The surface this binder covers is a patch of aromatic and other greasy side chains, mostly on loops, with histidines, aspartates and arginines mixed in. It belongs to the PpiC domain of the chaperone SurA from Albidiferax ferrireducens.

Target sequence: VTQSRARHILLRVSPQLTESAARDKLNEFKKRVAAGQADFAALARDHSQDGSAAQGGDLGWANPGMFVPEFEAVMNSLTPGQISEPLVSRFGVHLIQLME

The starting design, a 77-residue helical minibinder: SEAREIMEETGKGERAARRALRRLKRLARRMPPRRRRLVERAIERIEREGSDFLLYRLMAIIANGASDEALERLLRQ

Backbone model:
Amino acid sequence: VTQSRARHILLRVSPQLTESAARDKLNEFKKRVAAGQADFAALARDHSQDGSAAQGGDLGWANPGMFVPEFEAVMNSLTPGQISEPLVSRFGVHLIQLME
Amino acid sequence: SEAREIMEETGKGERAARRALRRLKRLARRMPPRRRRLVERAIERIEREGSDFLLYRLMAIIANGASDEALERLLRQ
């Protein structure tokens, strides 16, 4: 297994943003990016609640075991350039893009 | 190991995150000076941003015995 590079947008579930609302919002982001109508990194900077937001959601290169298992499983299922379905983890809801 | 225990506690709410950070700070005091400084900077960022995801990544680096360079890369991102 080799290193992977990914980026993500994290939305935390809270009284103000339910899990289903977070999924809907991330699905909308995915659609806009796929249509060329939004930039993933810009959406991450504007909306992501993870510390990587300032770097466009970029998580860098990582060896196996550096992410929660459910996140890593989804990341490993993607091909380069592909954007995942929204993923629920203990941290919230993620939209993941495999870069390489 | 204590790092792996802290890792498993992350993402279980605000109280668990505070406990995890207290344990991490104690663990850091036993680290070599350069690693301790890097870990302390990461802790400051985690506390400032409230990022359990970043805390998990930090703990994974420590638990897997990864290098100071891996810590530096985490901080630059």

Every structure and binding outcome here is computed from a model of the interface, and none is measured. Each trial changes the binder and is compared with the running best, initially the starting design.

Q: True or false: Asp52Trp + Phe53Leu + Arg57Ile would cost the binder some of its predicted binding?

A: True, binding is predicted to drop. In the starting design, these fourth-helix residues all meet the target. Asp52 rests against target Phe91, Phe53 sits in a largely aromatic pocket, and Arg57 hydrogen-bonds to the backbone of target Leu59. The variant cannot be placed reliably, and no single change can take the blame.

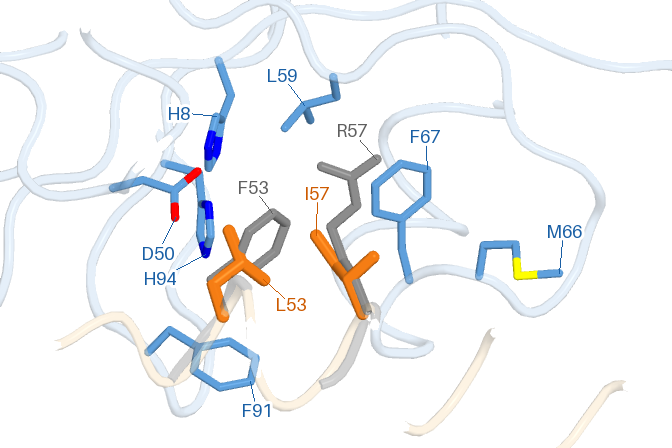
Phe53Leu and Arg57Ile overlaid on the earlier pose near target Leu59, Phe67 and Phe91, with old side chains gray, new ones orange and target residues blue. In every panel, a dashed line is a polar contact in that particular model; a bond that most other predictions lack is treated as absent in the text.

Q: Is the variant with Phe53Leu alone predicted to bind more strongly?

A: No, it is predicted to bind more weakly. The binder's phenylalanine touches target His8, Asp50, Leu59, Phe67, Phe71, Phe91 and His94, whereas leucine yields no dependable pose. Leucine is also hydrophobic, so the pocket probably needs the size and flat face of a ring.

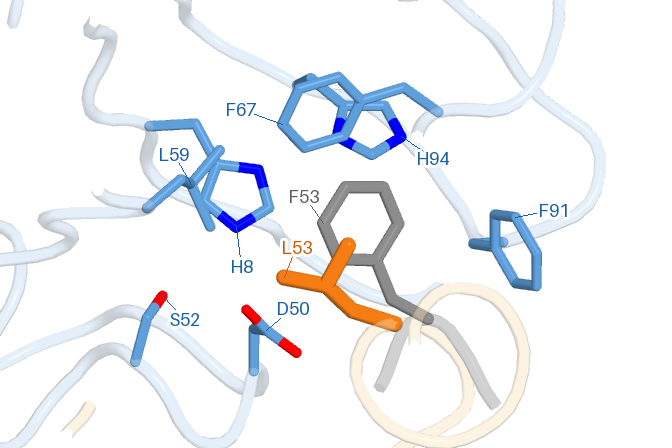
Phe53Leu overlaid on the earlier pose, among target His8, Leu59, Phe67, Phe91 and His94.

Q: Quick sanity check on Glu8Val: gain, loss, or wash?

A: A predicted wash, so the starting design stays. Glu8, on the binder's first helix, only grazes target Arg90, and valine makes no lasting contact. There seems to be little here to lose.

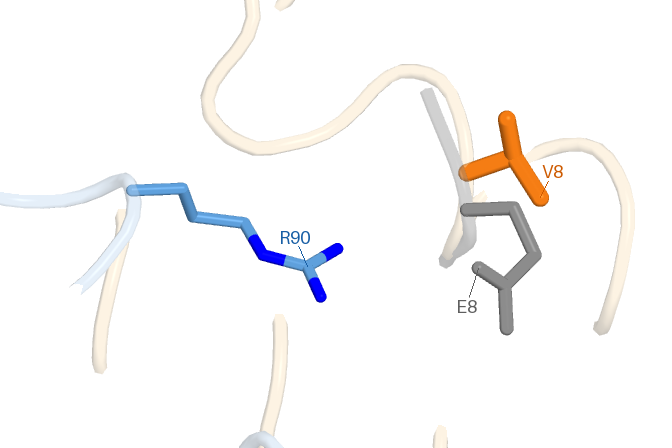
Glu8Val beside target Arg90.

Q: What's Gln77Asn likely to do to binding?

A: It is expected to enhance it, and the change is kept. Glutamine, the binder's last residue, merely brushes target Gln55, Asp58, Leu59 and Gly60, while asparagine settles against Leu59 and Gly60. The same amide on a shorter side chain may fit this loop more snugly.

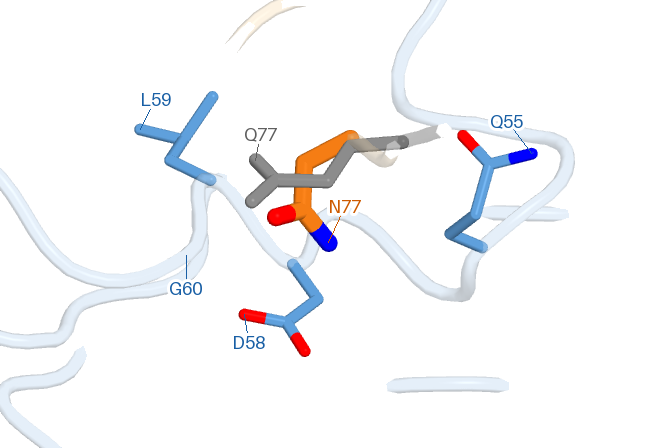
Gln77Asn with target Gln55, Asp58, Leu59 and Gly60.

Q: Can you predict the consequence of Thr10Ile + Gly50Glu + Ser51Asn for target engagement?

A: Stronger engagement is predicted, and all three loop changes carry forward. Binder Ile10 keeps threonine's backbone hydrogen bond to target Arg90 and its contact with target Phe91. Binder Asn51, like serine, hydrogen-bonds to target Asp50. Binder Glu50 only skims target Arg12, where glycine made a backbone hydrogen bond, while binder Asn77 gains contact with target Asp58. These shifts don't clearly explain the gain or single out one change.

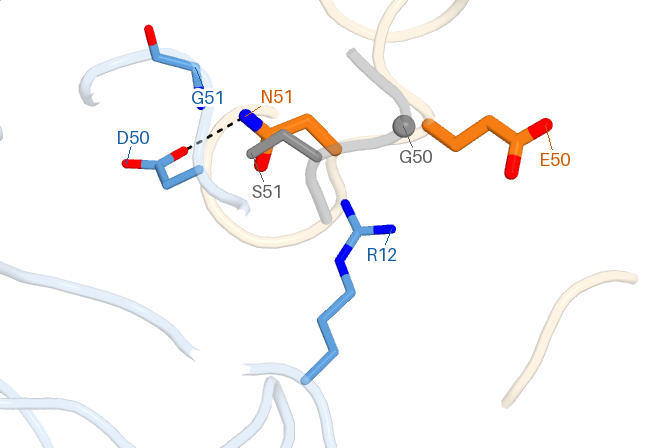
Ser51Asn and Gly50Glu near target Arg12, Asp50 and Gly51.

Q: Does the Arg57Gln variant gain or lose affinity for the target?

A: It loses predicted affinity. Glutamine still touches target Phe67 and adds Met66, but lacks arginine's hydrogen bond to the target Leu59 backbone, perhaps because it is shorter. Other contacts shift both ways: binder Met7 gains a backbone hydrogen bond to target Arg90, for example, while binder Asn51 loses its bond to target Asp50. The cost may therefore be spread across the interface.

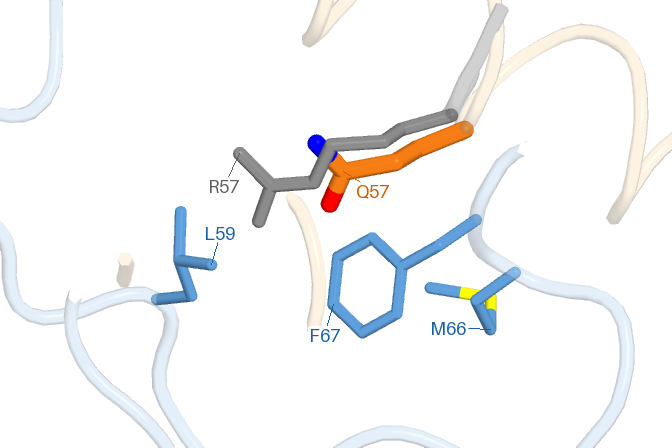
Arg57Gln with target Leu59, Met66 and Phe67.

Q: True or false: Tyr56Trp would cost the binder some of its predicted binding?

A: False; it gains predicted binding and becomes the running best. On the fourth helix, tyrosine lies against target Phe67, Val68 and Phe91. Tryptophan keeps these and extends to target Pro69 and Arg90. The larger ring probably buries more surface, enough to outweigh losing binder Ile10's backbone bond to target Arg90 and binder Asn77's packing against target Asp58.

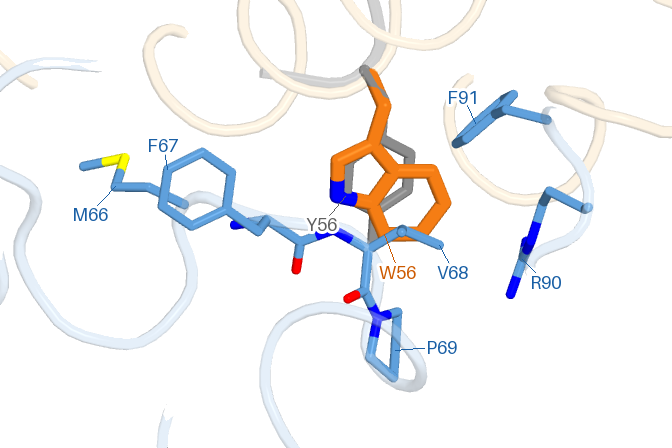
Tyr56Trp among target Phe67, Val68, Pro69, Arg90 and Phe91.

Q: Is the Gly11Gln variant predicted to bind more strongly?

A: No, its modelled binding is weaker. This loop position has only glancing contacts, with target Arg90 and Phe91 before and Pro69 and Arg90 after. The losses show up elsewhere: binder Phe53 parts from target Leu59 and Phe67, and binder Trp56 from target Phe91. Glycine's small size or backbone freedom may let those rings seat properly.

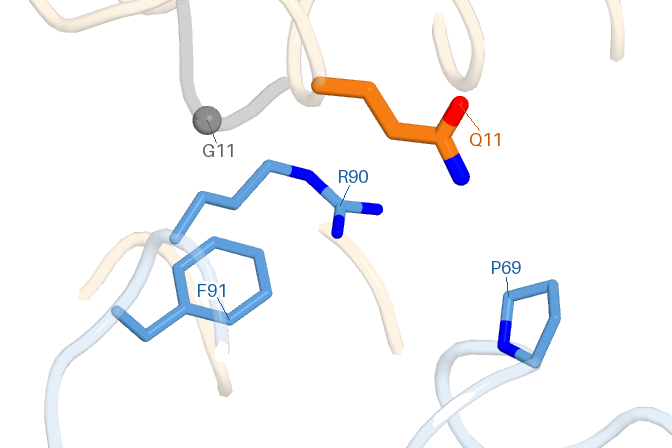
Gly11Gln near target Pro69, Arg90 and Phe91.

Q: Quick sanity check on Ile10Trp + Glu49Trp + Ile61Trp: gain, loss, or wash?

A: A large predicted loss. In the running best, Ile10 leans on target Phe91, the Glu49 backbone hydrogen-bonds to target Arg12, and Ile61 just reaches target Met66. With the tryptophans, no reliable pose emerges. Their bulk may crowd the interface or disturb the fold, but their effects can't be separated.

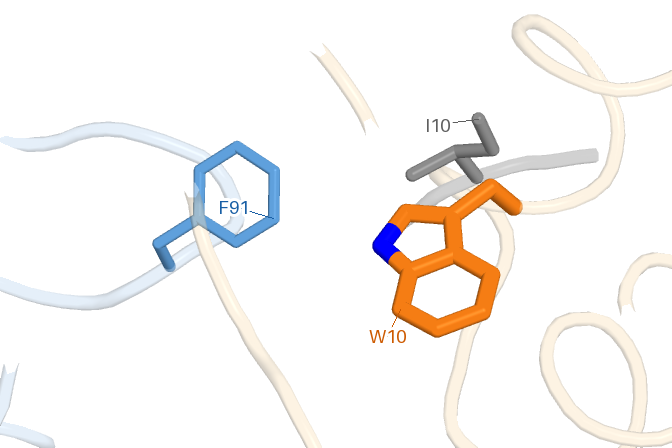
Ile10Trp beside target Phe91.

Q: What's Arg45Leu + Glu49Val + Phe53Val likely to do to binding?

A: It is expected to diminish it sharply. Beforehand, binder Arg45 grazes target Gly51, binder Glu49 bonds to target Arg12, and binder Phe53 fills the pocket. Afterwards, the binder's placement is uncertain. Valine is even smaller than the leucine already tried at position 53, which makes that change a suspect, though the others may contribute.

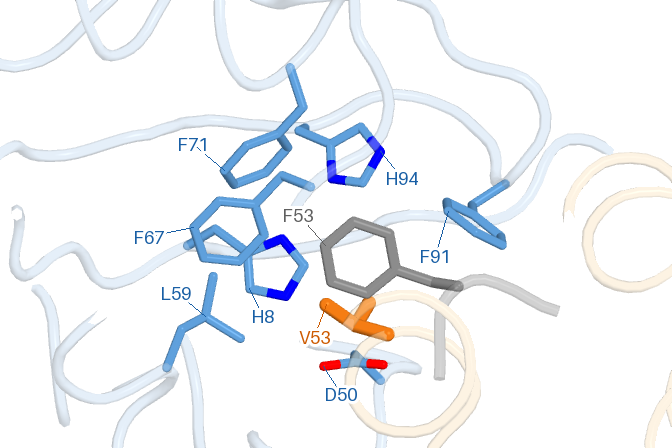
Phe53Val among target His8, Leu59, Phe67, Phe71, Phe91 and His94.

Q: What do you predict Glu49His does to target engagement?

A: Much weaker engagement is predicted. The backbone hydrogen bond from this third-helix residue to target Arg12 fades to a faint touch, and binder Trp56 loses target Phe91. Histidine has the same backbone atoms, so the effect is presumably indirect. Glutamate's negative charge may help hold the positive arginine close.

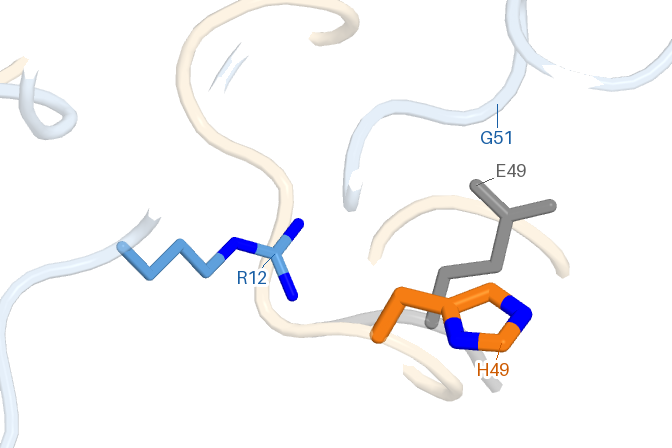
Glu49His with target Arg12 and Gly51.

Q: Does the Asn77Gln variant gain or lose affinity for the target?

A: It loses a great deal of predicted affinity. In the running best, Asn77 hydrogen-bonds to the backbone of target Asp58. Glutamine bonds to the target Leu59 backbone instead, and both rest against that leucine. This small shift hardly explains so large a drop, but the direction agrees with the earlier gain from shortening this side chain.

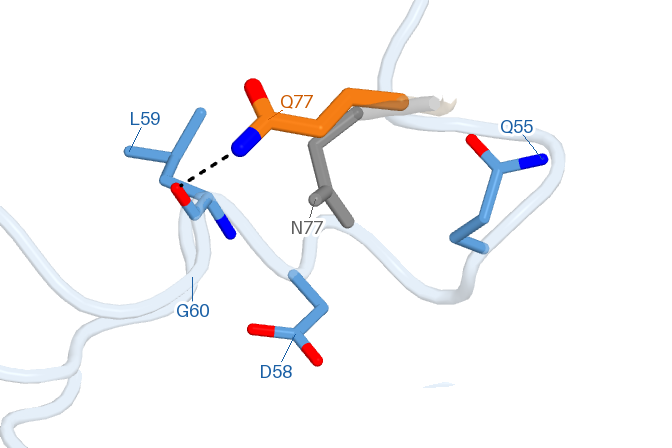
Asn77Gln beside target Gln55, Asp58, Leu59 and Gly60.

Q: True or false: Arg57Val would cost the binder some of its predicted binding?

A: True, and the predicted loss is large. Arginine lies against target Phe67 in the running best, while the valine variant has no trustworthy pose. Short, branched valine lacks arginine's reach and suits helices less well. Since glutamine also falls short, length, positive charge or both probably matter here.

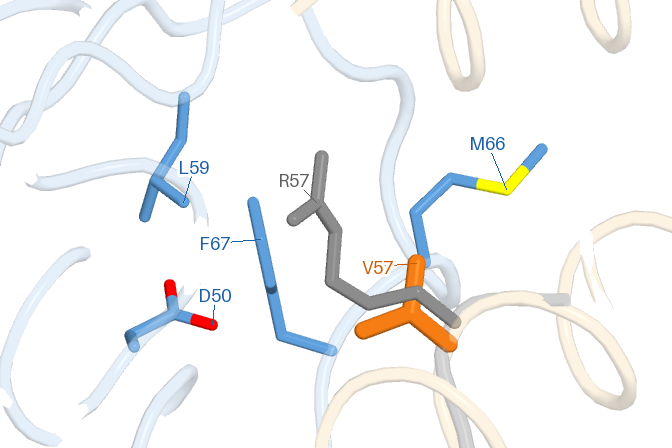
Arg57Val overlaid on the earlier pose, near target Asp50, Leu59, Met66 and Phe67.

Q: Is Phe53Leu, made on the current running best, predicted to bind more strongly?

A: No, it is predicted to bind far more weakly. Phenylalanine nestles among target His8, Leu59, Phe67, Phe71, Phe91 and His94, and with leucine the binder again cannot be placed with confidence. Gains elsewhere apparently do not make this ring dispensable.

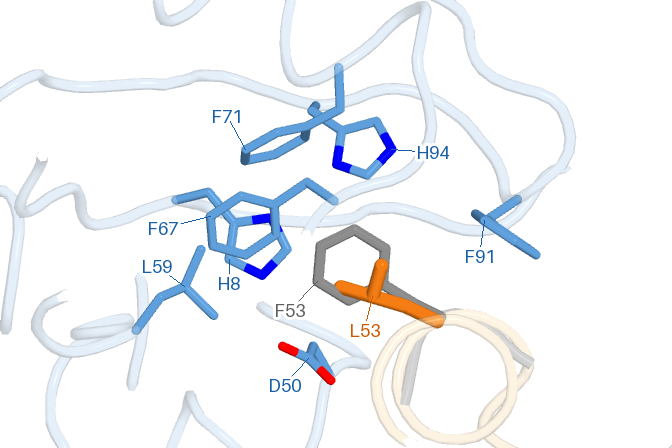
Phe53Leu overlaid on the earlier pose, with target His8, Phe67, Phe71, Phe91 and His94.

Q: Quick sanity check on Glu49Gln: gain, loss, or wash?

A: A large predicted loss. The backbone hydrogen bond to target Arg12 disappears, leaving only a light touch on target Gly51. Glutamine is nearly glutamate's shape but uncharged, so this result, together with the histidine one, suggests that the negative charge matters.

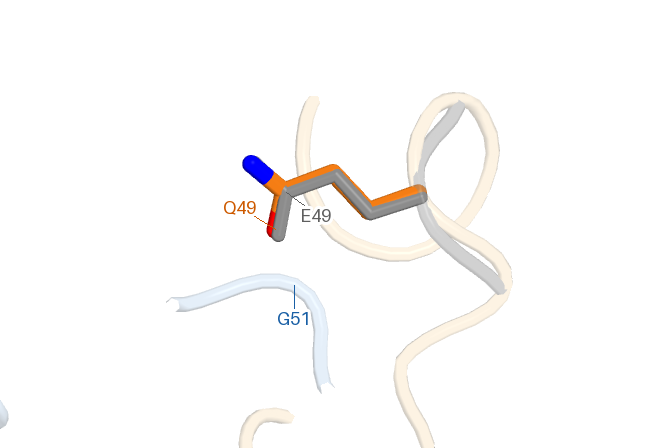
Glu49Gln near target Gly51, with the old binder overlaid on the new pose.

Q: What's Ala66Glu likely to do to binding?

A: It is expected to enhance it, and the change is kept. Alanine in this binder loop has no consistent contact with the target. Glutamate hydrogen-bonds to target Asn63 and lies against target Met66. The gain plausibly comes from its reach, with a carboxylate to accept the bond and a carbon stem to meet the methionine.

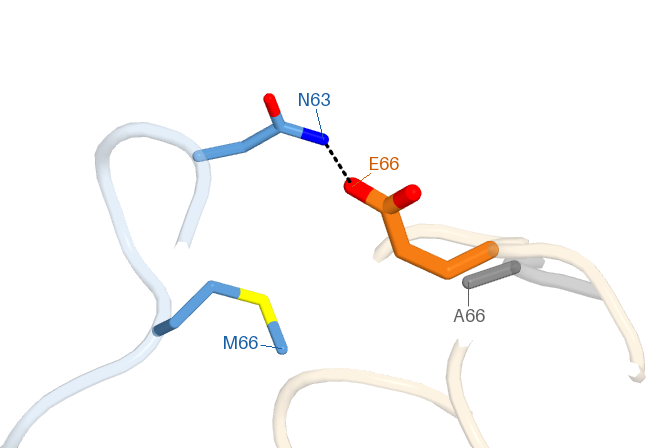
Ala66Glu with target Asn63 and Met66.

That variant is the overall best. It carries Thr10Ile + Gly50Glu + Ser51Asn + Tyr56Trp + Ala66Glu + Gln77Asn, has a confidently modelled interface, and is predicted to bind far better than the starting design.

Final sequence: SEAREIMEEIGKGERAARRALRRLKRLARRMPPRRRRLVERAIERIEREENDFLLWRLMAIIANGESDEALERLLRN

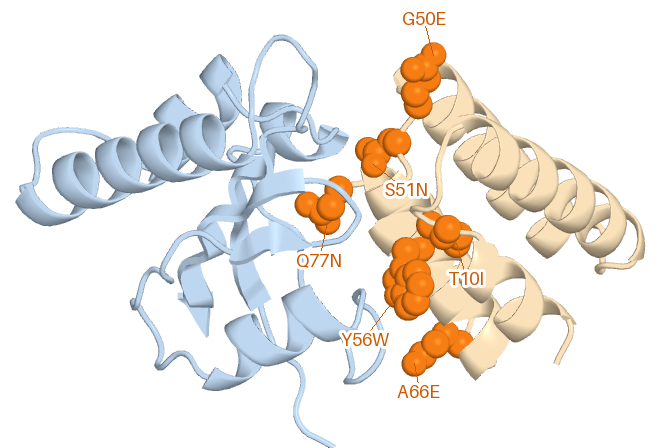
The whole final complex, with the target pale blue, the binder pale orange and side chains that differ from the start as orange spheres.

For this target, the predictions favor an aromatic core on the binder's fourth helix. Position 53 wants phenylalanine in the pocket lined by target His8, Leu59, Phe67, Phe71, Phe91 and His94. Position 56 does better with tryptophan than tyrosine, covering more surface and, in the final model, hydrogen-bonding to the target Phe67 backbone. Position 57 favors arginine, which reaches target Phe67 and the Leu59 backbone. Alongside, binder Ile10 and Asp52 meet target Phe91, and binder Ala60 and Ile61 meet target Met66, though none of these is tested alone.

Around that core, the predictions favor polar binder residues of suitable length and charge: glutamate at 49 near target Arg12, glutamate at 66 for target Asn63 and Met66, and asparagine at 77 against target Asp58 and Leu59. They argue against replacing the binder's ring at 53 with a smaller aliphatic side chain, swapping its Arg57 for a shorter neutral one, removing the charge at 49, lengthening the amide at 77, or putting glutamine in place of its loop glycine at 11.